The starting design is a 66-residue minibinder whose two helices lie against the β-strands and neighbouring loops of its target, zymogen granule protein 16 homolog B from Eulipotyphla.

Target: MLLWLSVLLCSGACWAGELLGAGGGWYFNSPPDNTNDITAIEASFGDAGLMKSIRLRFGSAWGPKYGVEGGRTQTFVLQPGEHVTSVYGSGKAFIRYLVFYTDQGRWFPFGKEEGNTFTAQGDLSGKVLTGVFGQHRLLGITGIGFQWDYPLVQPAADDNNNNNNDNNNNNDDGDQEPSTTGE

Starting binder: LHKISESELVKLMHKMGKMANKILENAEDHDHDGEGSKKSKKLVKAARKIFKAAMEAMKELLAAQQ

Modelled complex:
């Protein structure tokens, strides 16, 4: 019942998705940043496959780490003008897996797919990921939700004028850090 | 024709992403040192291009059914 009042109070600020996963525990919420877009996502997962923490970079500055200590950390760095447009994930009592998809055709998986699947996305109007919220217990993140709004920096130009043959020698396609091995 | 949801688009993107990752894994298992790095980068670039084109086509389909 008190959770319903909290949801009502948040509904007037921006479009926020539902809490995904089992949930339970302490709440966290990234405050809106009206000056900078998200430029990187950092998450850690423990050896047992539990999501431990998530952290967002806005512009050049990292926000707080949400969740608990531990696990192995991976970082997804976005290209200039690149934004996250959808998320696929799965979990059990704890979040086990999140994949972030971008408007530049890139994706980055965190963790390993186990449990019940879910999706989250902005809408077709051009909204992008602007924040996260969720719940965690002592062992990790139990539920996660995503905030969507219009980007502050325009997405990188599509191939409107140069889609014929200019993309075949493009060195500025950006980072090649999918969650493959090595780095 | 059923109305395709945004959730179904994300699930399709996930399946495509998993397929692309398997292709890249096989290529890197062969040449994980460096000489295969050019081929892996070319495969990543091609996969990203296909993925972006599929996203644009699906966005057009979703818009058309509204």
């Amino acid at each position: 019942m008190l959770l319903w009042l909290s949801v009502l109070l948040c509904s007037g600020a921006c479009w926020a998705g539902e809490l995904l996963g089992a949930g339970g525990g302490w709440y966290f919420n990234s405050p809106p940043d009206n000056t900078n877009d998200i430029t990187a996502i950092e998450a850690s997962f423990g050896d047992a496959g539990l999501m431990k923490s998530i952290r967002l970079r806005f512009g050049s500055a990292w926000g707080p780490k949400y969740g608990v200590e531990g696990g192995r950390t991976q970082t997804f760095v976005l290209q200039p003008g690149e934004h996250v447009t959808s998320v696929y994930g799965s979990g059990k009592a704890f979040i086990r897996y999140l994949v972030f998809y971008t408007d530049q055709g890139r994706w980055f998986p965190f963790g390993k797919e186990e449990g019940n699947t879910f999706t989250a996305q902005g809408d077709l109007s051009g909204k992008v990921l602007t924040g996260v919220f969720g719940q965690h217990r002592l062992l990790g993140i139990t539920g996660i939700g995503f905030q969507w709004d219009y980007p502050l920096v325009q997405p990188a130009a599509d191939d409107n004028n140069n889609n014929n043959n200019d993309n075949n020698n493009n060195n500025d396609d950006g980072d090649q850090e999918p969650s493959t091995t090595g780095e | 024709l059923h109305k395709i949801s945004e959730s179904e688009l994300v699930k399709l993107m996930h399946k495509m992403g998993k397929m692309a990752n398997k292709i890249l894994e096989n290529a890197e298992d062969h040449d994980h040192d460096g000489e295969g790095s050019k081929k892996s980068k070319k495969l990543v670039k091609a996969a990203r291009k296909i993925f972006k084109a599929a996203m644009e086509a699906m966005k057009e389909l979703l818009a058309a059914q509204q």

The binder's first helix crosses target Tyr88, Tyr101 and Thr119, while its second runs from target Trp107 toward Leu124. Every structure and outcome here comes from computation, with nothing measured. Each variant is compared with the running best, initially this design.

What happens with S7R, M13F and A63P? Binder Ser7 hydrogen-bonds to target Thr119, Met13 rests on target Tyr101, and Ala63 grazes target Leu124. Computed binding goes down, and no reliable arrangement emerges. Arginine may be too long to replace serine, and proline disrupts helices, but the effects cannot be separated.

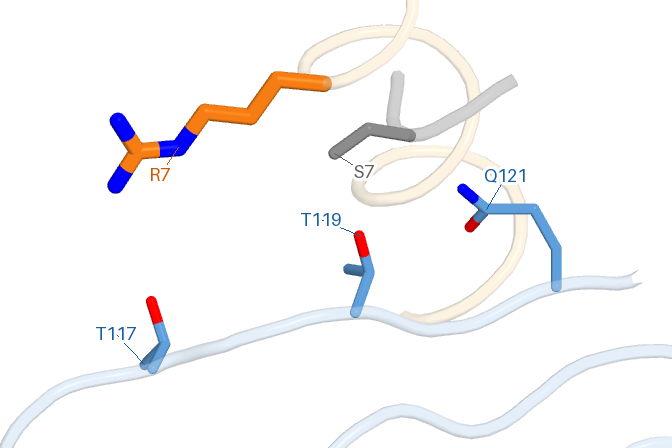
S7R near target Thr117, Thr119 and Gln121, overlaid on the earlier pose, with the old side chain gray, the new one orange and target residues blue. These views use one predicted model apiece and draw its polar contacts as dashes; the text goes by what most predictions agree on, which may be fewer bonds.

How do E6L, E28K and R48N fare? Binder Glu6 touches target Gln121 and Asp123 and hydrogen-bonds to the Leu124 backbone, Glu28 has no lasting contact, and Arg48 lies against target Gly105 and Arg106. This variant is predicted to destabilize the complex. Its placement is uncertain, so the cause is unclear, though asparagine is generally a poor helix former.

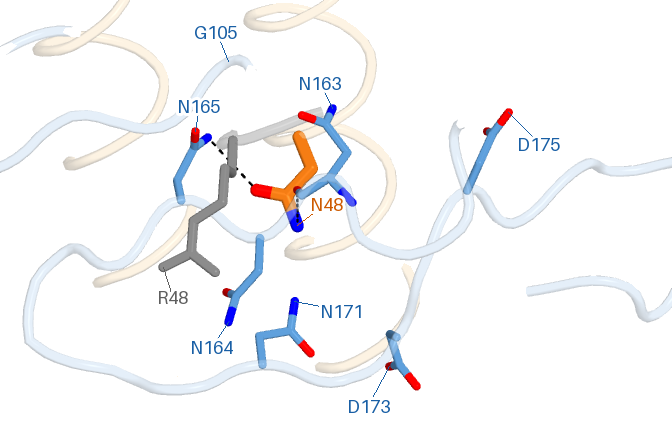
R48N with target Gly105 and Asn163 to Asn165.

Can H14I stand on its own? The binder's histidine nestles against target Tyr88 and Tyr97 and hydrogen-bonds to Tyr101 and Glu113. Computed binding falls, leaving no dependable pose. Isoleucine has neither a flat ring nor polar side-chain atoms, and this site probably values one or both.

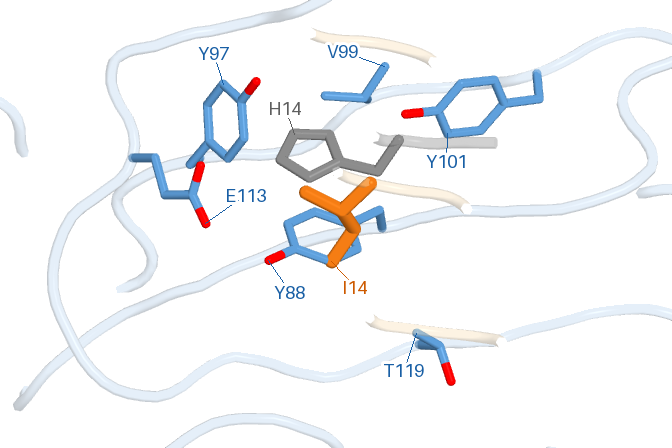
H14I overlaid on the earlier pose, among target Tyr88, Tyr97, Tyr101 and Glu113.

What about E6A, M13R and Q66R? Binder Glu6 meets target Gln121, Asp123 and Leu124, Met13 covers target Tyr101, and Gln66 just brushes target Leu124. The set is predicted to destabilize the complex, with no convincing fit. Alanine's short reach or a charge beside the tyrosine could be responsible.

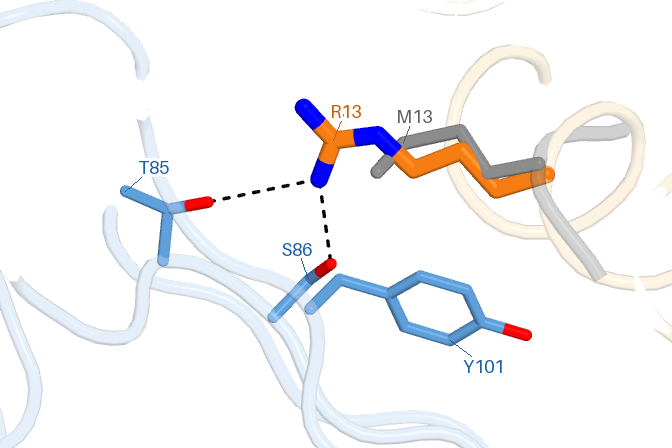
M13R near target Thr85, Ser86 and Tyr101.

Where do H14D, G17A and K59R lead? Binder His14 links the target's tyrosines and Glu113, while Gly17 and Lys59 only skim target Trp107 and Leu124, respectively. Computed binding drops, and the binder's position is unresolved. Repulsion between the new aspartate and target Glu113 is one plausible cause.

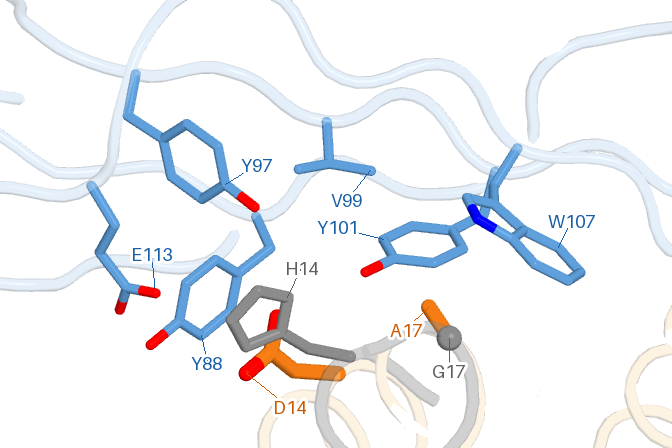
H14D and G17A overlaid on the earlier pose, near target Tyr97, Tyr101, Trp107 and Glu113.

What does G17S do alone? The binder's glycine has no side chain and scarcely reaches target Trp107. The mutation is predicted to stabilize the complex and is carried forward. Ser17 hydrogen-bonds to target Tyr101 and touches both that ring and Trp107, suggesting that a small polar group fills a gap. Binder His14 also gains a hydrogen bond to target Tyr97, although Glu6 loses its bond to target Leu124 and Arg48 leaves target Gly105.

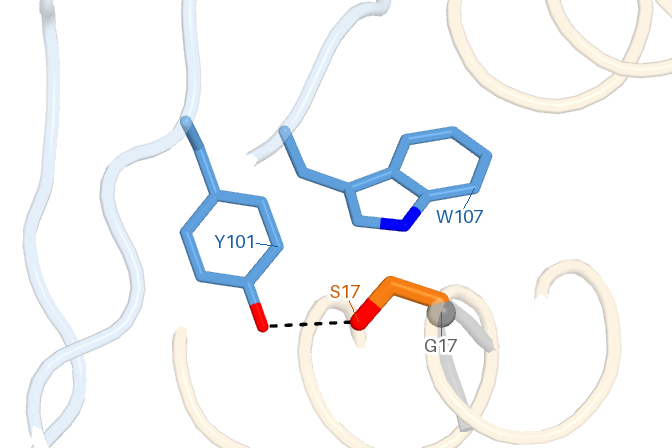
G17S beside target Tyr101 and Trp107.

How does the complex take L9W, A20K and K45S? Binder Leu9 has no regular partner on the target, Ala20 sits against target Trp107, and Lys45 touches target Asp166. Computed binding goes down sharply, without a trustworthy pose. Lysine may crowd Trp107, or the bulky new tryptophan may disturb the binder's own helices.

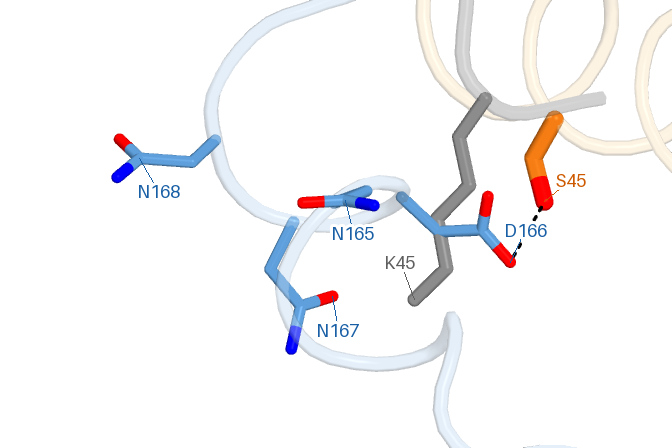
K45S near target Asn165, Asp166 and Asn167.

What follows from E6M, N21T and F51M? Binder Glu6 now touches only target Gln121, Asn21 contacts and hydrogen-bonds to target Trp107, and Phe51 lies across target Tyr101, Gly105 and Trp107. Computed binding goes up greatly, and all three mutations join the running best. Met6 reaches both Gln121 and Leu124, Thr21 keeps the hydrogen bond, and Met51 retains phenylalanine's partners. Binder Arg48, Lys52 and Met55 also settle against target Gly105, Gln104 and Asp103, respectively. Flexible methionines may let the helices seat more closely, though no mutation can be credited individually.

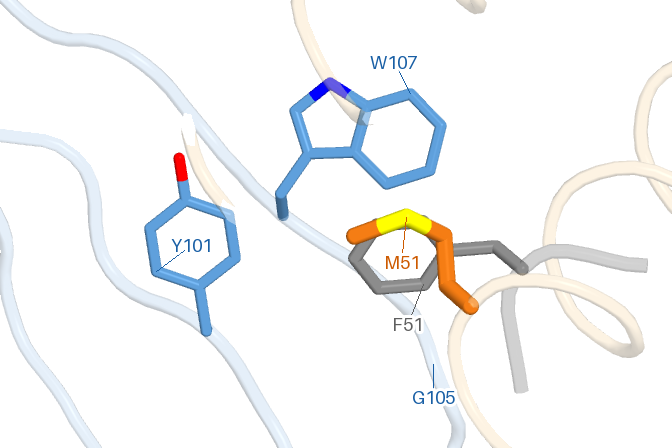
F51M among target Tyr101, Gly105 and Trp107.

What comes of R48Q, K59L and L62I? Binder Arg48 contacts target Gly105 and Arg106, bringing like charges together, while Lys59 and Leu62 lean on target Leu124. The variant is predicted to stabilize the complex and becomes the running best. Gln48 keeps both neighbours, Ile62 stays on Leu124, and Leu59 hardly reaches it. Relief of repulsion may contribute, but the earlier variant containing R48N shows that removing this charge is no guarantee.

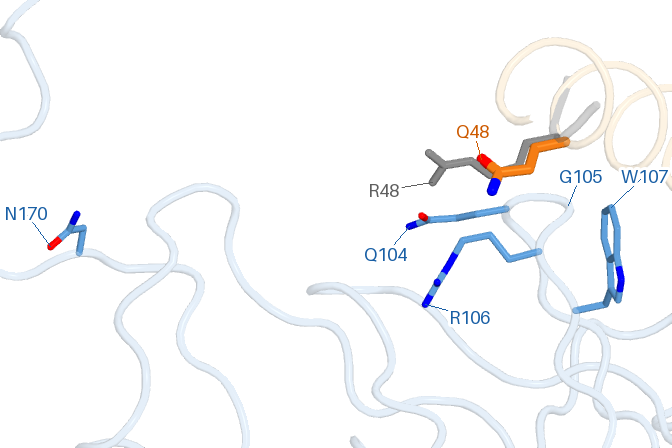
R48Q near target Gly105, Arg106 and Trp107.

How would M6L, V10E and H14R play out? Binder Met6 spans target Gln121 and Leu124, Val10 sits among target Ser86, Tyr88, Thr119 and Gln121, and His14 bridges the target's tyrosines and Glu113. Computed binding falls steeply, and no credible docking remains. Burying glutamate in valine's place is probably costly, and arginine may not fit the histidine's niche.

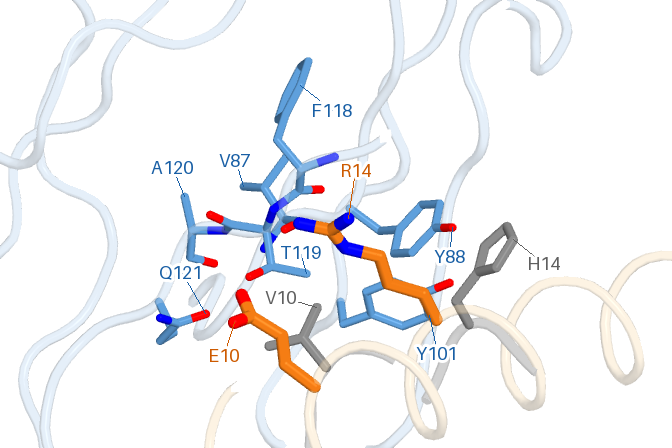
V10E and H14R overlaid on the earlier pose, near target Tyr88, Tyr101, Thr119 and Gln121.

And H14N by itself? Binder His14 rests on target Tyr88 and Tyr97, hydrogen-bonds to Tyr97 and Glu113, and makes a backbone hydrogen bond with Tyr101. The mutation is predicted to destabilize the complex severely. Asn14 preserves the tyrosine hydrogen bonds and the Tyr88 contact, but loses the packing against Tyr97 and the bond to Glu113. The binder shifts, taking its Met6 off target Leu124 and its Ala47 off target Trp107. Polarity alone seems insufficient without histidine's ring and reach.

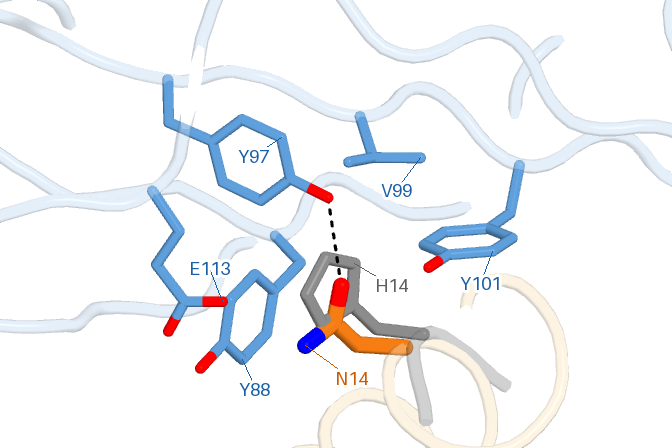
H14N among target Tyr88, Tyr97, Tyr101 and Glu113, with the old binder overlaid on the new pose.

What do H14I, S17I and M51Y do together? Binder His14 holds the target's tyrosines and Glu113, Ser17 hydrogen-bonds to target Tyr101 beside Trp107, and Met51 touches both of those rings and Gly105. There is a large fall in computed binding, with no settled pose. H14I was already unfavorable alone, and the two larger side chains may add crowding.

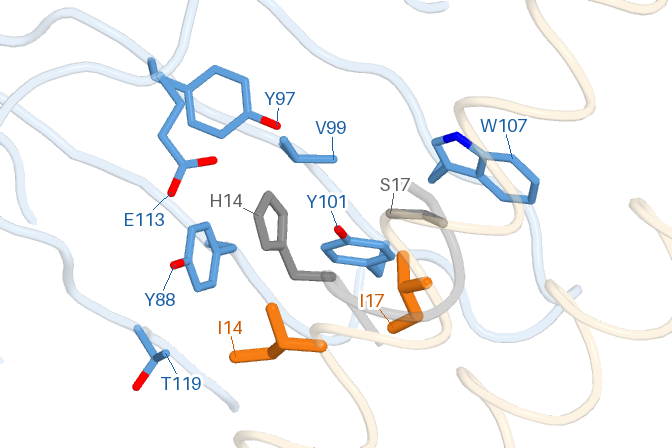
H14I and S17I overlaid on the earlier pose, near target Tyr88, Tyr101, Trp107 and Glu113.

What is the effect of M13Y, I62R and A63G? Binder Met13 lies on target Tyr101, Ile62 contacts target Leu124, and Ala63 is at that leucine's edge. The combination is predicted to strongly destabilize the complex. Tyr13 still touches Tyr101, Arg62 meets target Leu124 and Ser125 and hydrogen-bonds to the Leu124 backbone, and Gly63 makes no steady contact. Binder Val44 and Met58 gain contacts, but Val10, Gln48 and Met51 lose target Gln121, Arg106 and Tyr101, respectively. The new contacts apparently cannot offset this loosening of established ones.

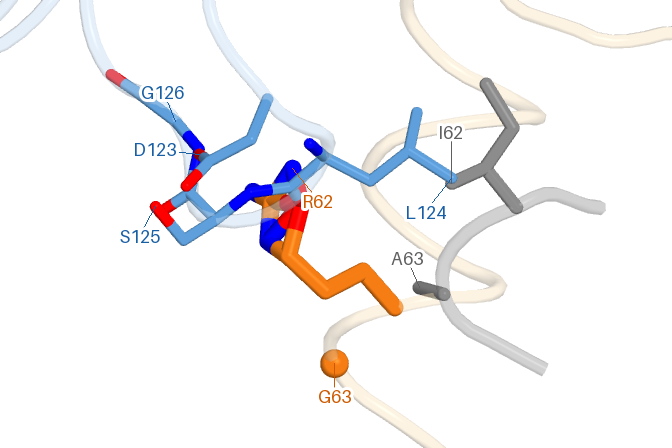
I62R and A63G near target Asp123, Leu124 and Ser125, with the old binder overlaid on the new pose.

What does Q48E bring? The binder's glutamine rests against target Gly105 and the positively charged Arg106. Computed binding is essentially unchanged, so glutamine stays. Glu48 touches the same residues without forming a salt bridge, which may explain why the opposite charge adds little.

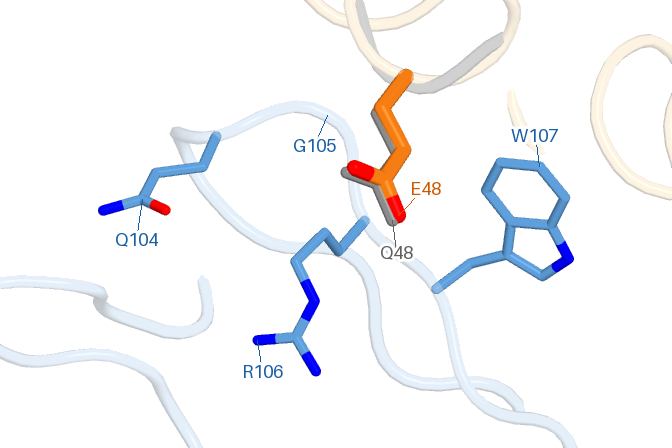
Q48E near target Gly105 and Arg106, with the old binder overlaid on the new pose.

How do K11R, L24I and M55R compare? Binder Lys11 touches target Thr119, Leu24 has no persistent contact, and Met55 meets target Asp103. Computed binding goes up, and all three are kept. Arg11 lies against target Tyr88 and Thr119 and hydrogen-bonds to Thr117, while Arg55 contacts and hydrogen-bonds to target Thr85. Ile24 stays out of the interface. Arginine's long reach and hydrogen-bond donors likely suit these threonines, though neither arginine is tested alone.

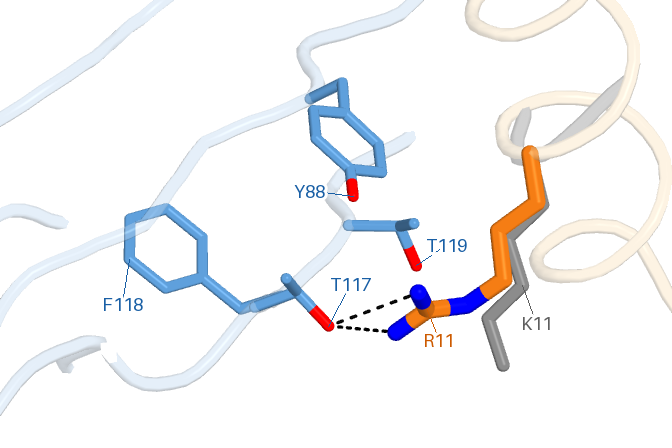
K11R near target Tyr88, Thr117 and Thr119, with the old binder overlaid on the new pose.

What about S7D, M19V and S37A? Binder Ser7 hydrogen-bonds to target Thr119, whereas Met19 and Ser37 make no sustained target contact. Computed binding holds about level, and the mutations are not adopted. Asp7 maintains the hydrogen bond, the other two remain uninvolved, and binder Lys45 picks up target Gln176. Either short polar residue appears adequate at position 7.

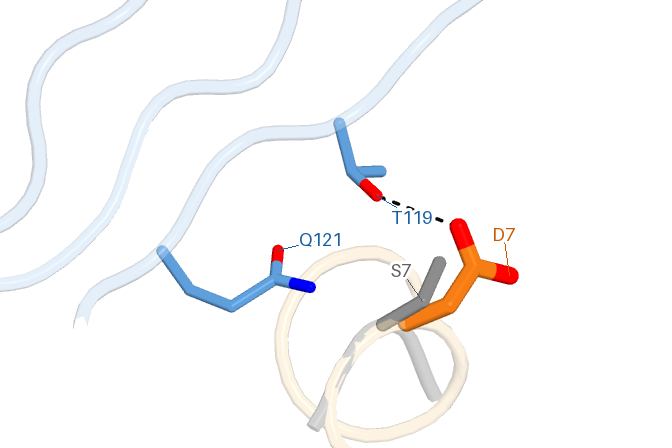
S7D beside target Thr119 and Gln121.

The overall best design carries E6M, K11R, G17S, N21T, L24I, R48Q, M51 in place of Phe51, M55R, K59L and L62I. Its interface is modelled with confidence, and its computed binding is far above that of the start.

Final binder: LHKISMSELVRLMHKMSKMATKIIENAEDHDHDGEGSKKSKKLVKAAQKIMKAAREAMLELIAAQQ

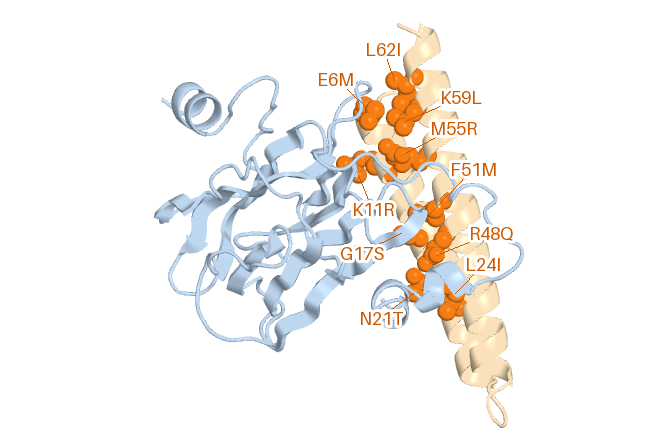
The whole final complex, with the target pale blue, the binder pale orange and side chains that differ from the start as orange spheres.

The predictions favor a binder fitted closely to the target's aromatic patch of Tyr88, Tyr97, Tyr101 and Trp107. The clearest preferences, from single mutations, are histidine at binder position 14, joining the tyrosines to target Glu113, and serine at 17, hydrogen-bonding to target Tyr101. The best design surrounds these with nonpolar Val10, Met13, Ala20 and Met51, and retains a salt bridge from its Lys18 to target Glu113.

On the more tentative evidence of grouped mutations, the predictions also favor a short polar residue at binder position 7 and arginines at 11 and 55 for the target's threonines, methionine at 6 by target Gln121, and a hydrophobic residue at 62 on target Leu124. Glutamine and glutamate serve about equally at 48. They argue against replacing binder His14 and, less certainly, against adding charge or bulk at binder positions 10, 13, 17 and 20.